Client: This site on 4a-hydroxytetrahydrobiopterin dehydratase mixes nonpolar helical side chains with charged residues and a polar loop. How does a binder cover the greasy parts while satisfying the polar groups beside them?

The target sequence: MGEHELSFLQKQNCNSEYGGSECLSSKEMDNLLSKLKGWEIIIENNLCKLRCTFYCGNFSESMSLANEIAEISDDQNHHPSMMVEWGKVTVTWWTHELSGLHLNDFIMAAKCSLIATTSTRQ

The starting minibinder, 92 residues long: QLRVEPVAPDEEPSPDERFVEVIAPADDVPGFYATRDSRGEPWQAMVIPAGDDPDEALVFLFDNGKLKGFARVRKVLLDDGETVRLVVRVRQ

Folding the sequences together gives this model.
Amino acid sequence: MGEHELSFLQKQNCNSEYGGSECLSSKEMDNLLSKLKGWEIIIENNLCKLRCTFYCGNFSESMSLANEIAEISDDQNHHPSMMVEWGKVTVTWWTHELSGLHLNDFIMAAKCSLIATTSTRQ
Amino acid sequence: QLRVEPVAPDEEPSPDERFVEVIAPADDVPGFYATRDSRGEPWQAMVIPAGDDPDEALVFLFDNGKLKGFARVRKVLLDDGETVRLVVRVRQ
Repeated sequence: MGEHELSFLQKQNCNSEYGGSECLSSKEMDNLLSKLKGWEIIIENNLCKLRCTFYCGNFSESMSLANEIAEISDDQNHHPSMMVEWGKVTVTWWTHELSGLHLNDFIMAAKCSLIATTSTRQ
Repeated sequence: QLRVEPVAPDEEPSPDERFVEVIAPADDVPGFYATRDSRGEPWQAMVIPAGDDPDEALVFLFDNGKLKGFARVRKVLLDDGETVRLVVRVRQ
């Protein structure tokens, strides 16, 4: 269930053309969230956002992870908020144009999870 | 920009319209589908339950790995009583 669906999302490309798009319902967001491990939906400034914290060994490793996430963000033209601290990176996704969550946010979350599990572990 | 729109259950798309059809087991509709549109071009669909309506499904369409859009569509039970049809229109 979750692993196959996660792998599918990891491989998809975002689409930044939001014209005519309806917002996802609460149940639809919960279904998409169930495909992710370690992510949560939060409310911040009255907006639904998708957040996860990734743990690293030190500050240089945190910066390295953030840079890898920056690369995929530029590639997909969809960008998160990130907080980089010693030993952890907190990544937050939402879609400004919709003032909430879009499938793009879940695609990017899946890609972040892949990066975190492969880039720092040999 | 492509628009992804639902096709109503009593609506038959005209032959010159571009549409994507998903055929699924009635008791296992959520999932991933490799399909073709009415012009023979390949599509992938990801289907999840739509909101609070058990008679609808949310269909996300992907063309060669890129999300193109989504629609909430009504499930149409076919004559075998075991499969449903989901139909989504693709427009410029």

Consultant: Every structure and binding outcome here is computed rather than measured. The binder lays its strands across the site, with M46, F60 and F62 against a patch formed by target F8, L9, L24 and L103. Binder G65 and L67 form backbone hydrogen bonds with target N13. Each variant is compared with the baseline, meaning the best design so far.

Client: What does D52Q+G65Y+K68Y do?

Consultant: It ranks far worse. In the baseline, D52 forms a salt bridge with target K27, G65 bonds to the backbone of target N13, and K68 grazes target N15. The variant has no reliably predicted placement. Tyrosine may fit poorly in a loop built around glycine, but the substitutions cannot be judged separately.

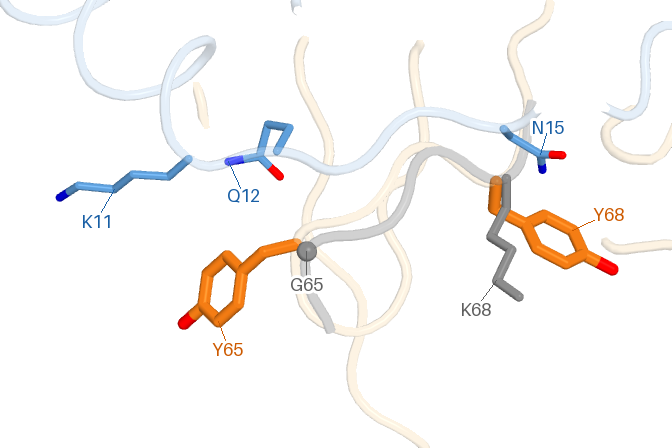
G65Y+K68Y laid onto the baseline pose near target K11, Q12 and N15, with old side chains gray, new ones orange and target residues blue. In every panel, a dashed line is a polar contact in that particular model; some don't hold up in repeat predictions, and the text doesn't count them.

Client: And K68V alone?

Consultant: Computed binding goes up, and K68V enters the baseline. Both lysine and valine only brush target N15, so the contacts don't explain the gain. Valine's general preference for strands may help steady this one.

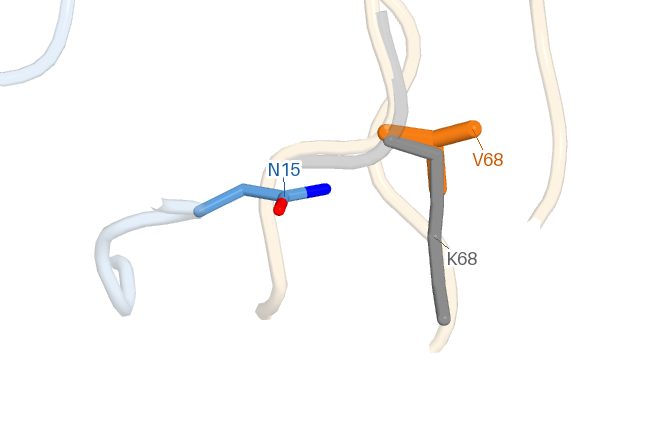
K68V beside target N15.

Client: How does F60Y fare?

Consultant: It is predicted to bind far more weakly. F60 extends from a strand against target L24 and L103, and with tyrosine the binding arrangement becomes uncertain. The only addition is a hydroxyl, which probably pays for leaving water without finding a partner among those leucines.

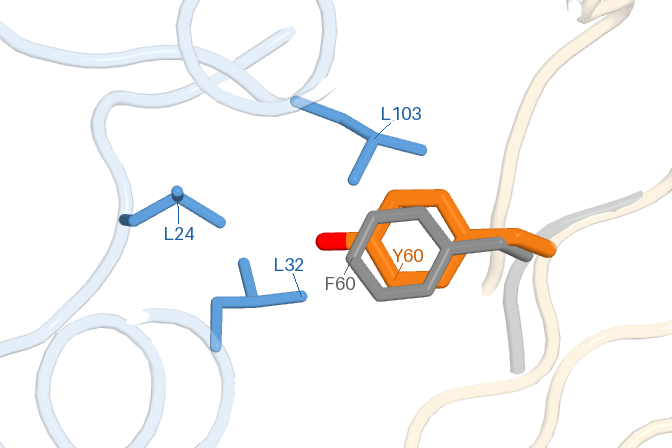
F60Y with target L24, L32 and L103.

Client: What about F32H+P49R+F62W?

Consultant: That is computed to be strongly unfavorable. On the baseline's strands, F32 rests on target H4, E5 and F8, P49 skims target E28 and N31, and F62 meets target F8, Q12 and L103. No dependable complex emerges for the variant. Tryptophan could crowd the patch, though either other substitution could be responsible.

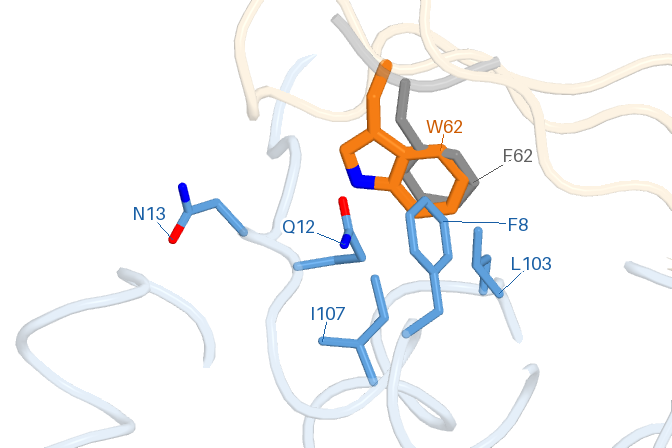
F62W among target F8, Q12, N13, L103 and I107.

Client: What happens with F70L?

Consultant: It ranks about the same, so the baseline keeps F70. Leucine lies against target E22 just as phenylalanine does, suggesting that this strand position does not need an aromatic ring.

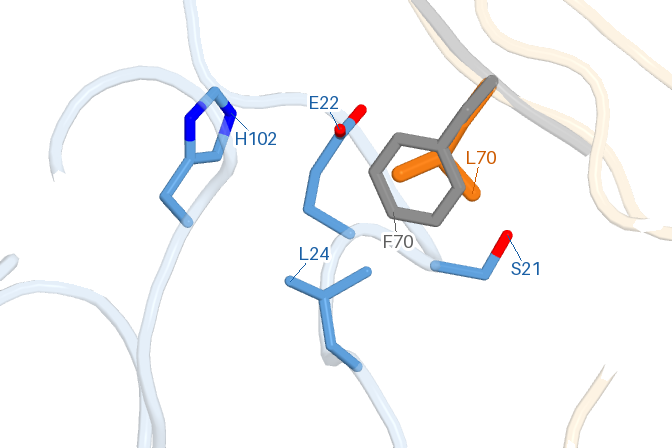
F70L near target S21, E22, L24 and H102.

Client: And F32W?

Consultant: Computed binding drops sharply. Phenylalanine sits against the helix carrying target H4, E5 and F8, whereas the tryptophan variant cannot be placed with confidence. The larger ring system may not fit between the binder's strand and that helix.

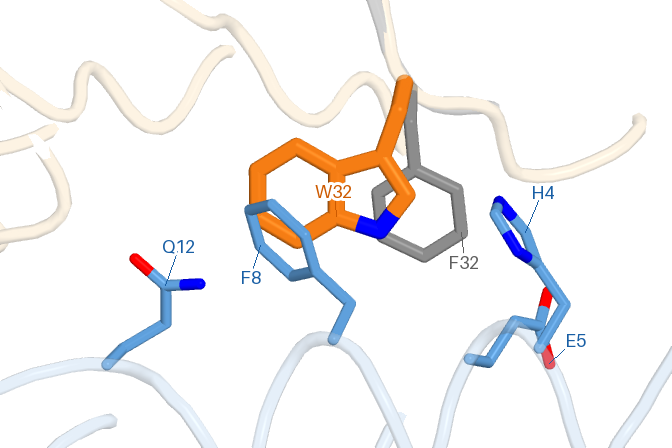
F32W laid onto the baseline pose beside target H4, E5, F8 and Q12.

Client: How about M46V+L58K+K66R?

Consultant: This variant ranks far worse. Baseline M46 reaches target F8, L9 and L103, L58 leans on target E28, and K66 lies along target N13 and N15. The new pose is too uncertain to read. Valine may fall short of the patch that methionine reaches, but its effect is not isolated.

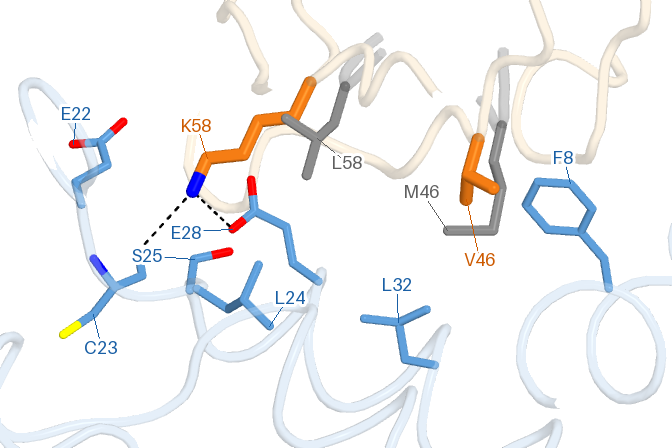
M46V+L58K with target residues including F8, L24, E28 and L32.

Client: What does F32V do?

Consultant: It is predicted to bind more tightly and joins K68V in the baseline. Valine keeps contact with target E5 and F8, though not H4 in this model, and binder G65 gains a further hydrogen bond to target N13. Given the tryptophan result, a compact nonpolar side chain plausibly lets the strands settle better against the helix.

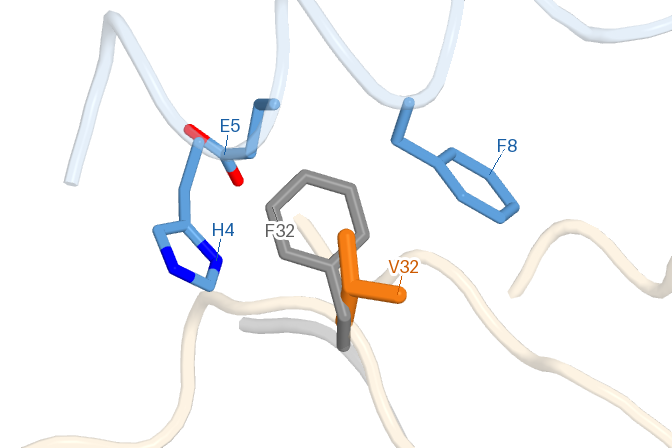
F32V beside target H4, E5 and F8.

Client: And V47K+F60M+G65Q?

Consultant: Computed binding goes down steeply. In the baseline, V47 hardly reaches target E5, F60 covers target L24 and L103, and G65 hydrogen-bonds to target N13. The variant has no trustworthy pose. Losing either the flat ring or glycine's backbone freedom could matter, as could the added charge.

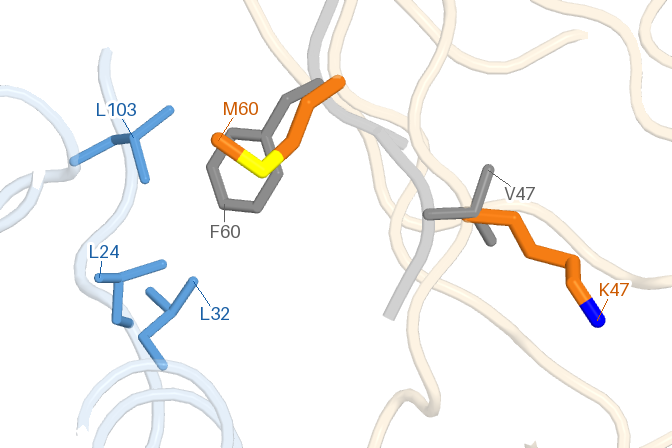
V47K+F60M laid onto the baseline pose, with target L24, L32 and L103.

Client: What comes of I48R?

Consultant: It is computed to be highly unfavorable. I48 projects from a strand against target E28, N31 and L32. Arginine might seem a natural partner for that glutamate, yet no clear binding mode results. Nonpolar packing against target L32 probably matters more than a possible salt bridge.

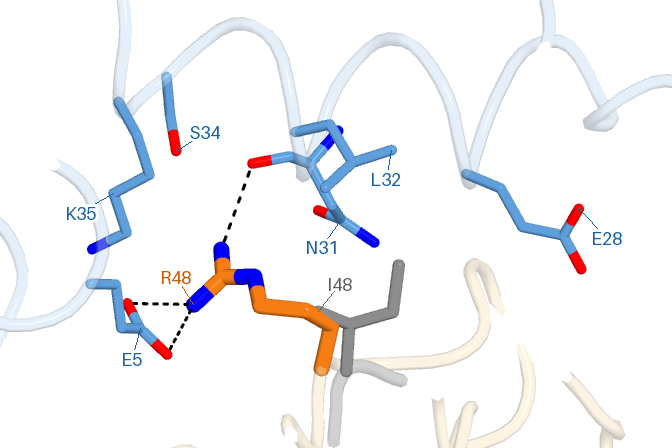
I48R with target residues including E28, N31, L32 and K35.

Client: How does L58Y+F62Y+L67H compare?

Consultant: It ranks far worse. Baseline L58 touches target E28, F62 meets target F8, Q12 and L103, and L67 contacts target L103 and I107 while its backbone bonds to target N13 and N15. The variant's placement is unresolved. Polar groups may be unwelcome near that patch, but no single substitution can take the blame.

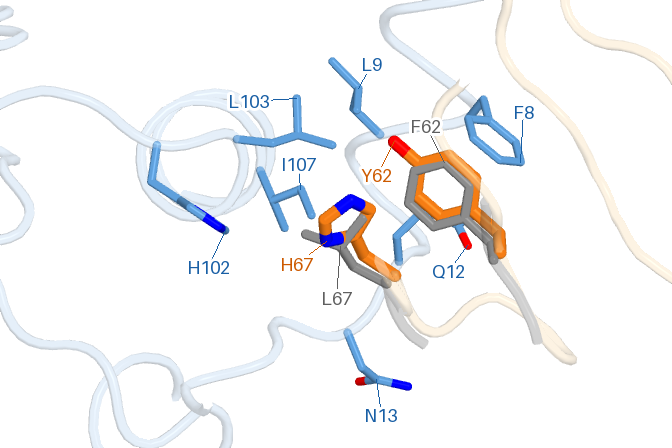
F62Y+L67H laid onto the baseline pose near target F8, Q12, N13, L103 and I107.

Client: What about R3A+P49N+F62D?

Consultant: It is predicted to bind much more weakly. Binder position 3 has no steady target contact either way, and N49 gains a backbone hydrogen bond to target N31. D62 still touches target F8 and hydrogen-bonds to target Q12, but loses target L103. Binder I48 also parts from target E28. The new bonds apparently cannot offset the lost packing, although the causes are entangled.

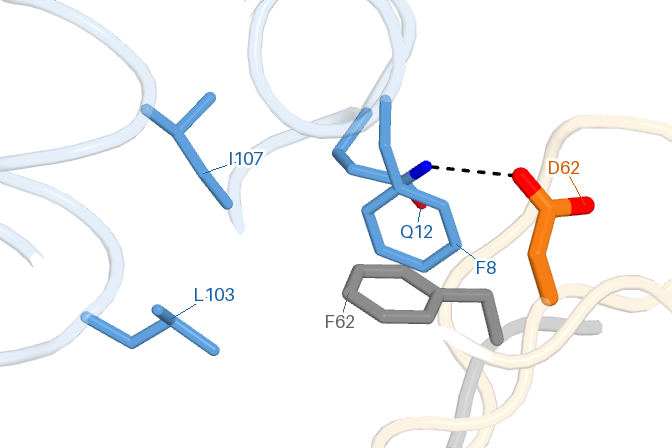
F62D with target F8, Q12, L103 and I107.

Client: And M46W+F62R+R72L?

Consultant: Computed binding falls a long way. Baseline M46 and F62 share target F8 and L103, while R72 forms salt bridges with target E22 and E28 and bonds to the backbone of target C23. The variant yields no credible arrangement. Added bulk, a buried charge and lost polar partners are all possible causes.

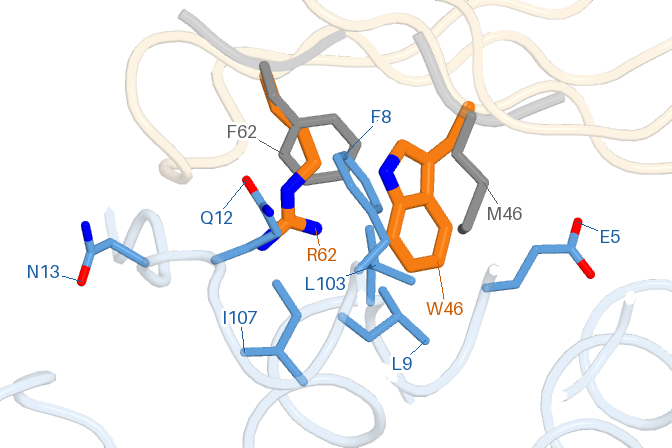
M46W+F62R laid onto the baseline pose near target F8, L9, Q12 and L103.

Client: What does P30D+K66N+F70Q do?

Consultant: It is computed to be favorable, and all three substitutions enter the baseline. Where the loop's P30 only grazes target E5, D30 forms a salt bridge with target K35 and a hydrogen bond with target N31, despite E5's like charge nearby. N66 trades lysine's packing on target N13 and N15 for a hydrogen bond to N13. Q70 keeps target E22 but releases target L24.

Elsewhere, binder L67 and V68 engage target N15 further, while G65 loses its extra bond and the salt bridges from D52 to target K27 and from R72 to target E22 disappear. Better polar matching around the rim may explain the net gain, but no substitution earns individual credit.

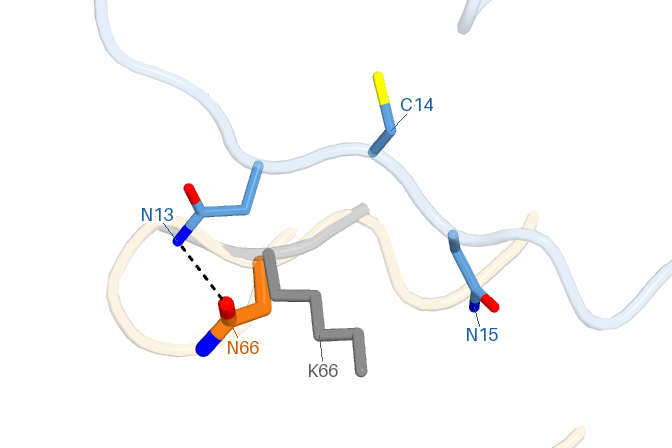
K66N beside target N13, C14 and N15.

Client: What about F62D on its own?

Consultant: It ranks far worse. Aspartate stays against target F8 and Q12 but no longer reaches target L103. Binder F60 shifts from target L24 toward F8, and binder L67 loses its backbone pairing with target N13. This substitution alone is enough for a large predicted loss, suggesting that the ring both covers the patch and keeps its neighbors aligned.

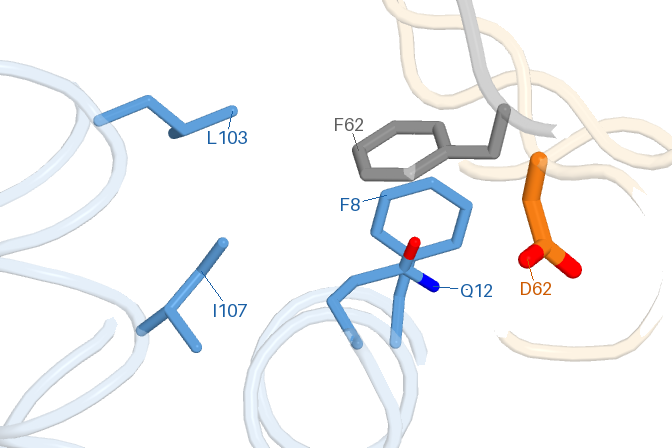
F62D among target F8, Q12, L103 and I107.

Client: How does G51Y fare?

Consultant: Computed binding is essentially unchanged, so G51 stays. The loop glycine's backbone bond to target E28 gives way to tyrosine packing against target K27, E28 and N31, with a hydrogen bond to N31. Binder M46 also gains contact with target K35. The added contacts may simply balance the lost bond.

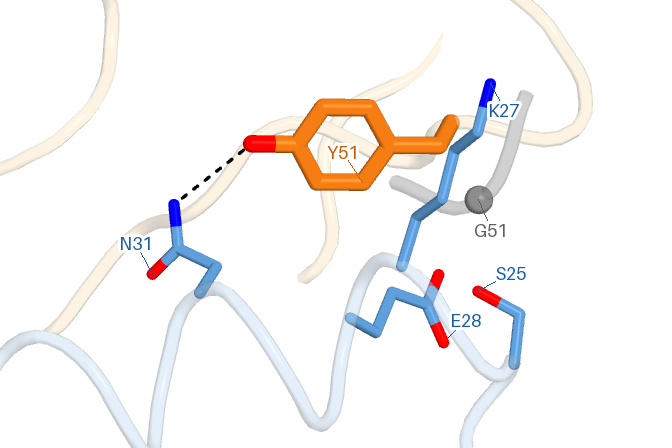
G51Y near target S25, K27, E28 and N31.

Client: And L58D?

Consultant: It is predicted to bind far more weakly. Both side chains lie against target E28, but aspartate brings a like charge. Binder G51 loses its bond to that glutamate, Q70 leaves target E22, and R72 loses the backbone of target C23. Removing leucine's nonpolar surface, compounded by repulsion, probably loosens this whole edge.

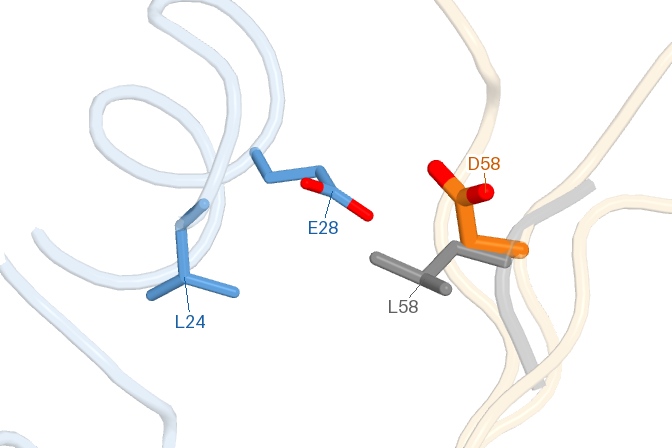
L58D beside target L24 and E28.

Client: Which design ranks best overall?

Consultant: The one carrying P30D+F32V+K66N+K68V+F70Q. It ranks far better than the start, and its interface is confidently predicted.

Its sequence: QLRVEPVAPDEEPSPDERFVEVIAPADDVDGVYATRDSRGEPWQAMVIPAGDDPDEALVFLFDNGNLVGQARVRKVLLDDGETVRLVVRVRQ

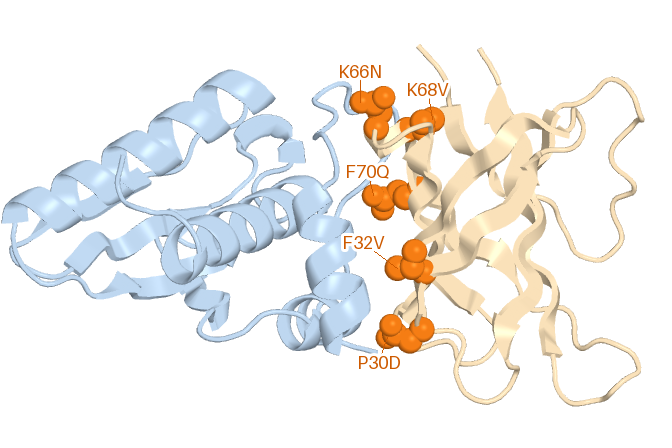
The whole final complex, with the target pale blue, the binder pale orange and side chains that differ from the start as orange spheres.

Client: So what does this target want from a binder?

Consultant: The predictions favor a nonpolar center, with binder M46, I48, F60, F62 and L67 covering target F8, L9, L24, L32 and L103. Single substitutions support keeping isoleucine at 48 and phenylalanine at 60 and 62, while the case for M46 and L67 rests on contacts and combined changes. Compact valine is favored at binder positions 32 and 68, and leucine at 58.

Around that center, they favor backbone hydrogen bonds from binder G65, L67 and V68 to target N13 and N15, with R72 facing target E28. Polar D30, N66 and Q70 are favored as a set, and binder positions 51 and 70 tolerate some variety. They argue against a charge at binder position 48 or 62, a hydroxyl at 60, extra bulk at 32 and an acid at 58.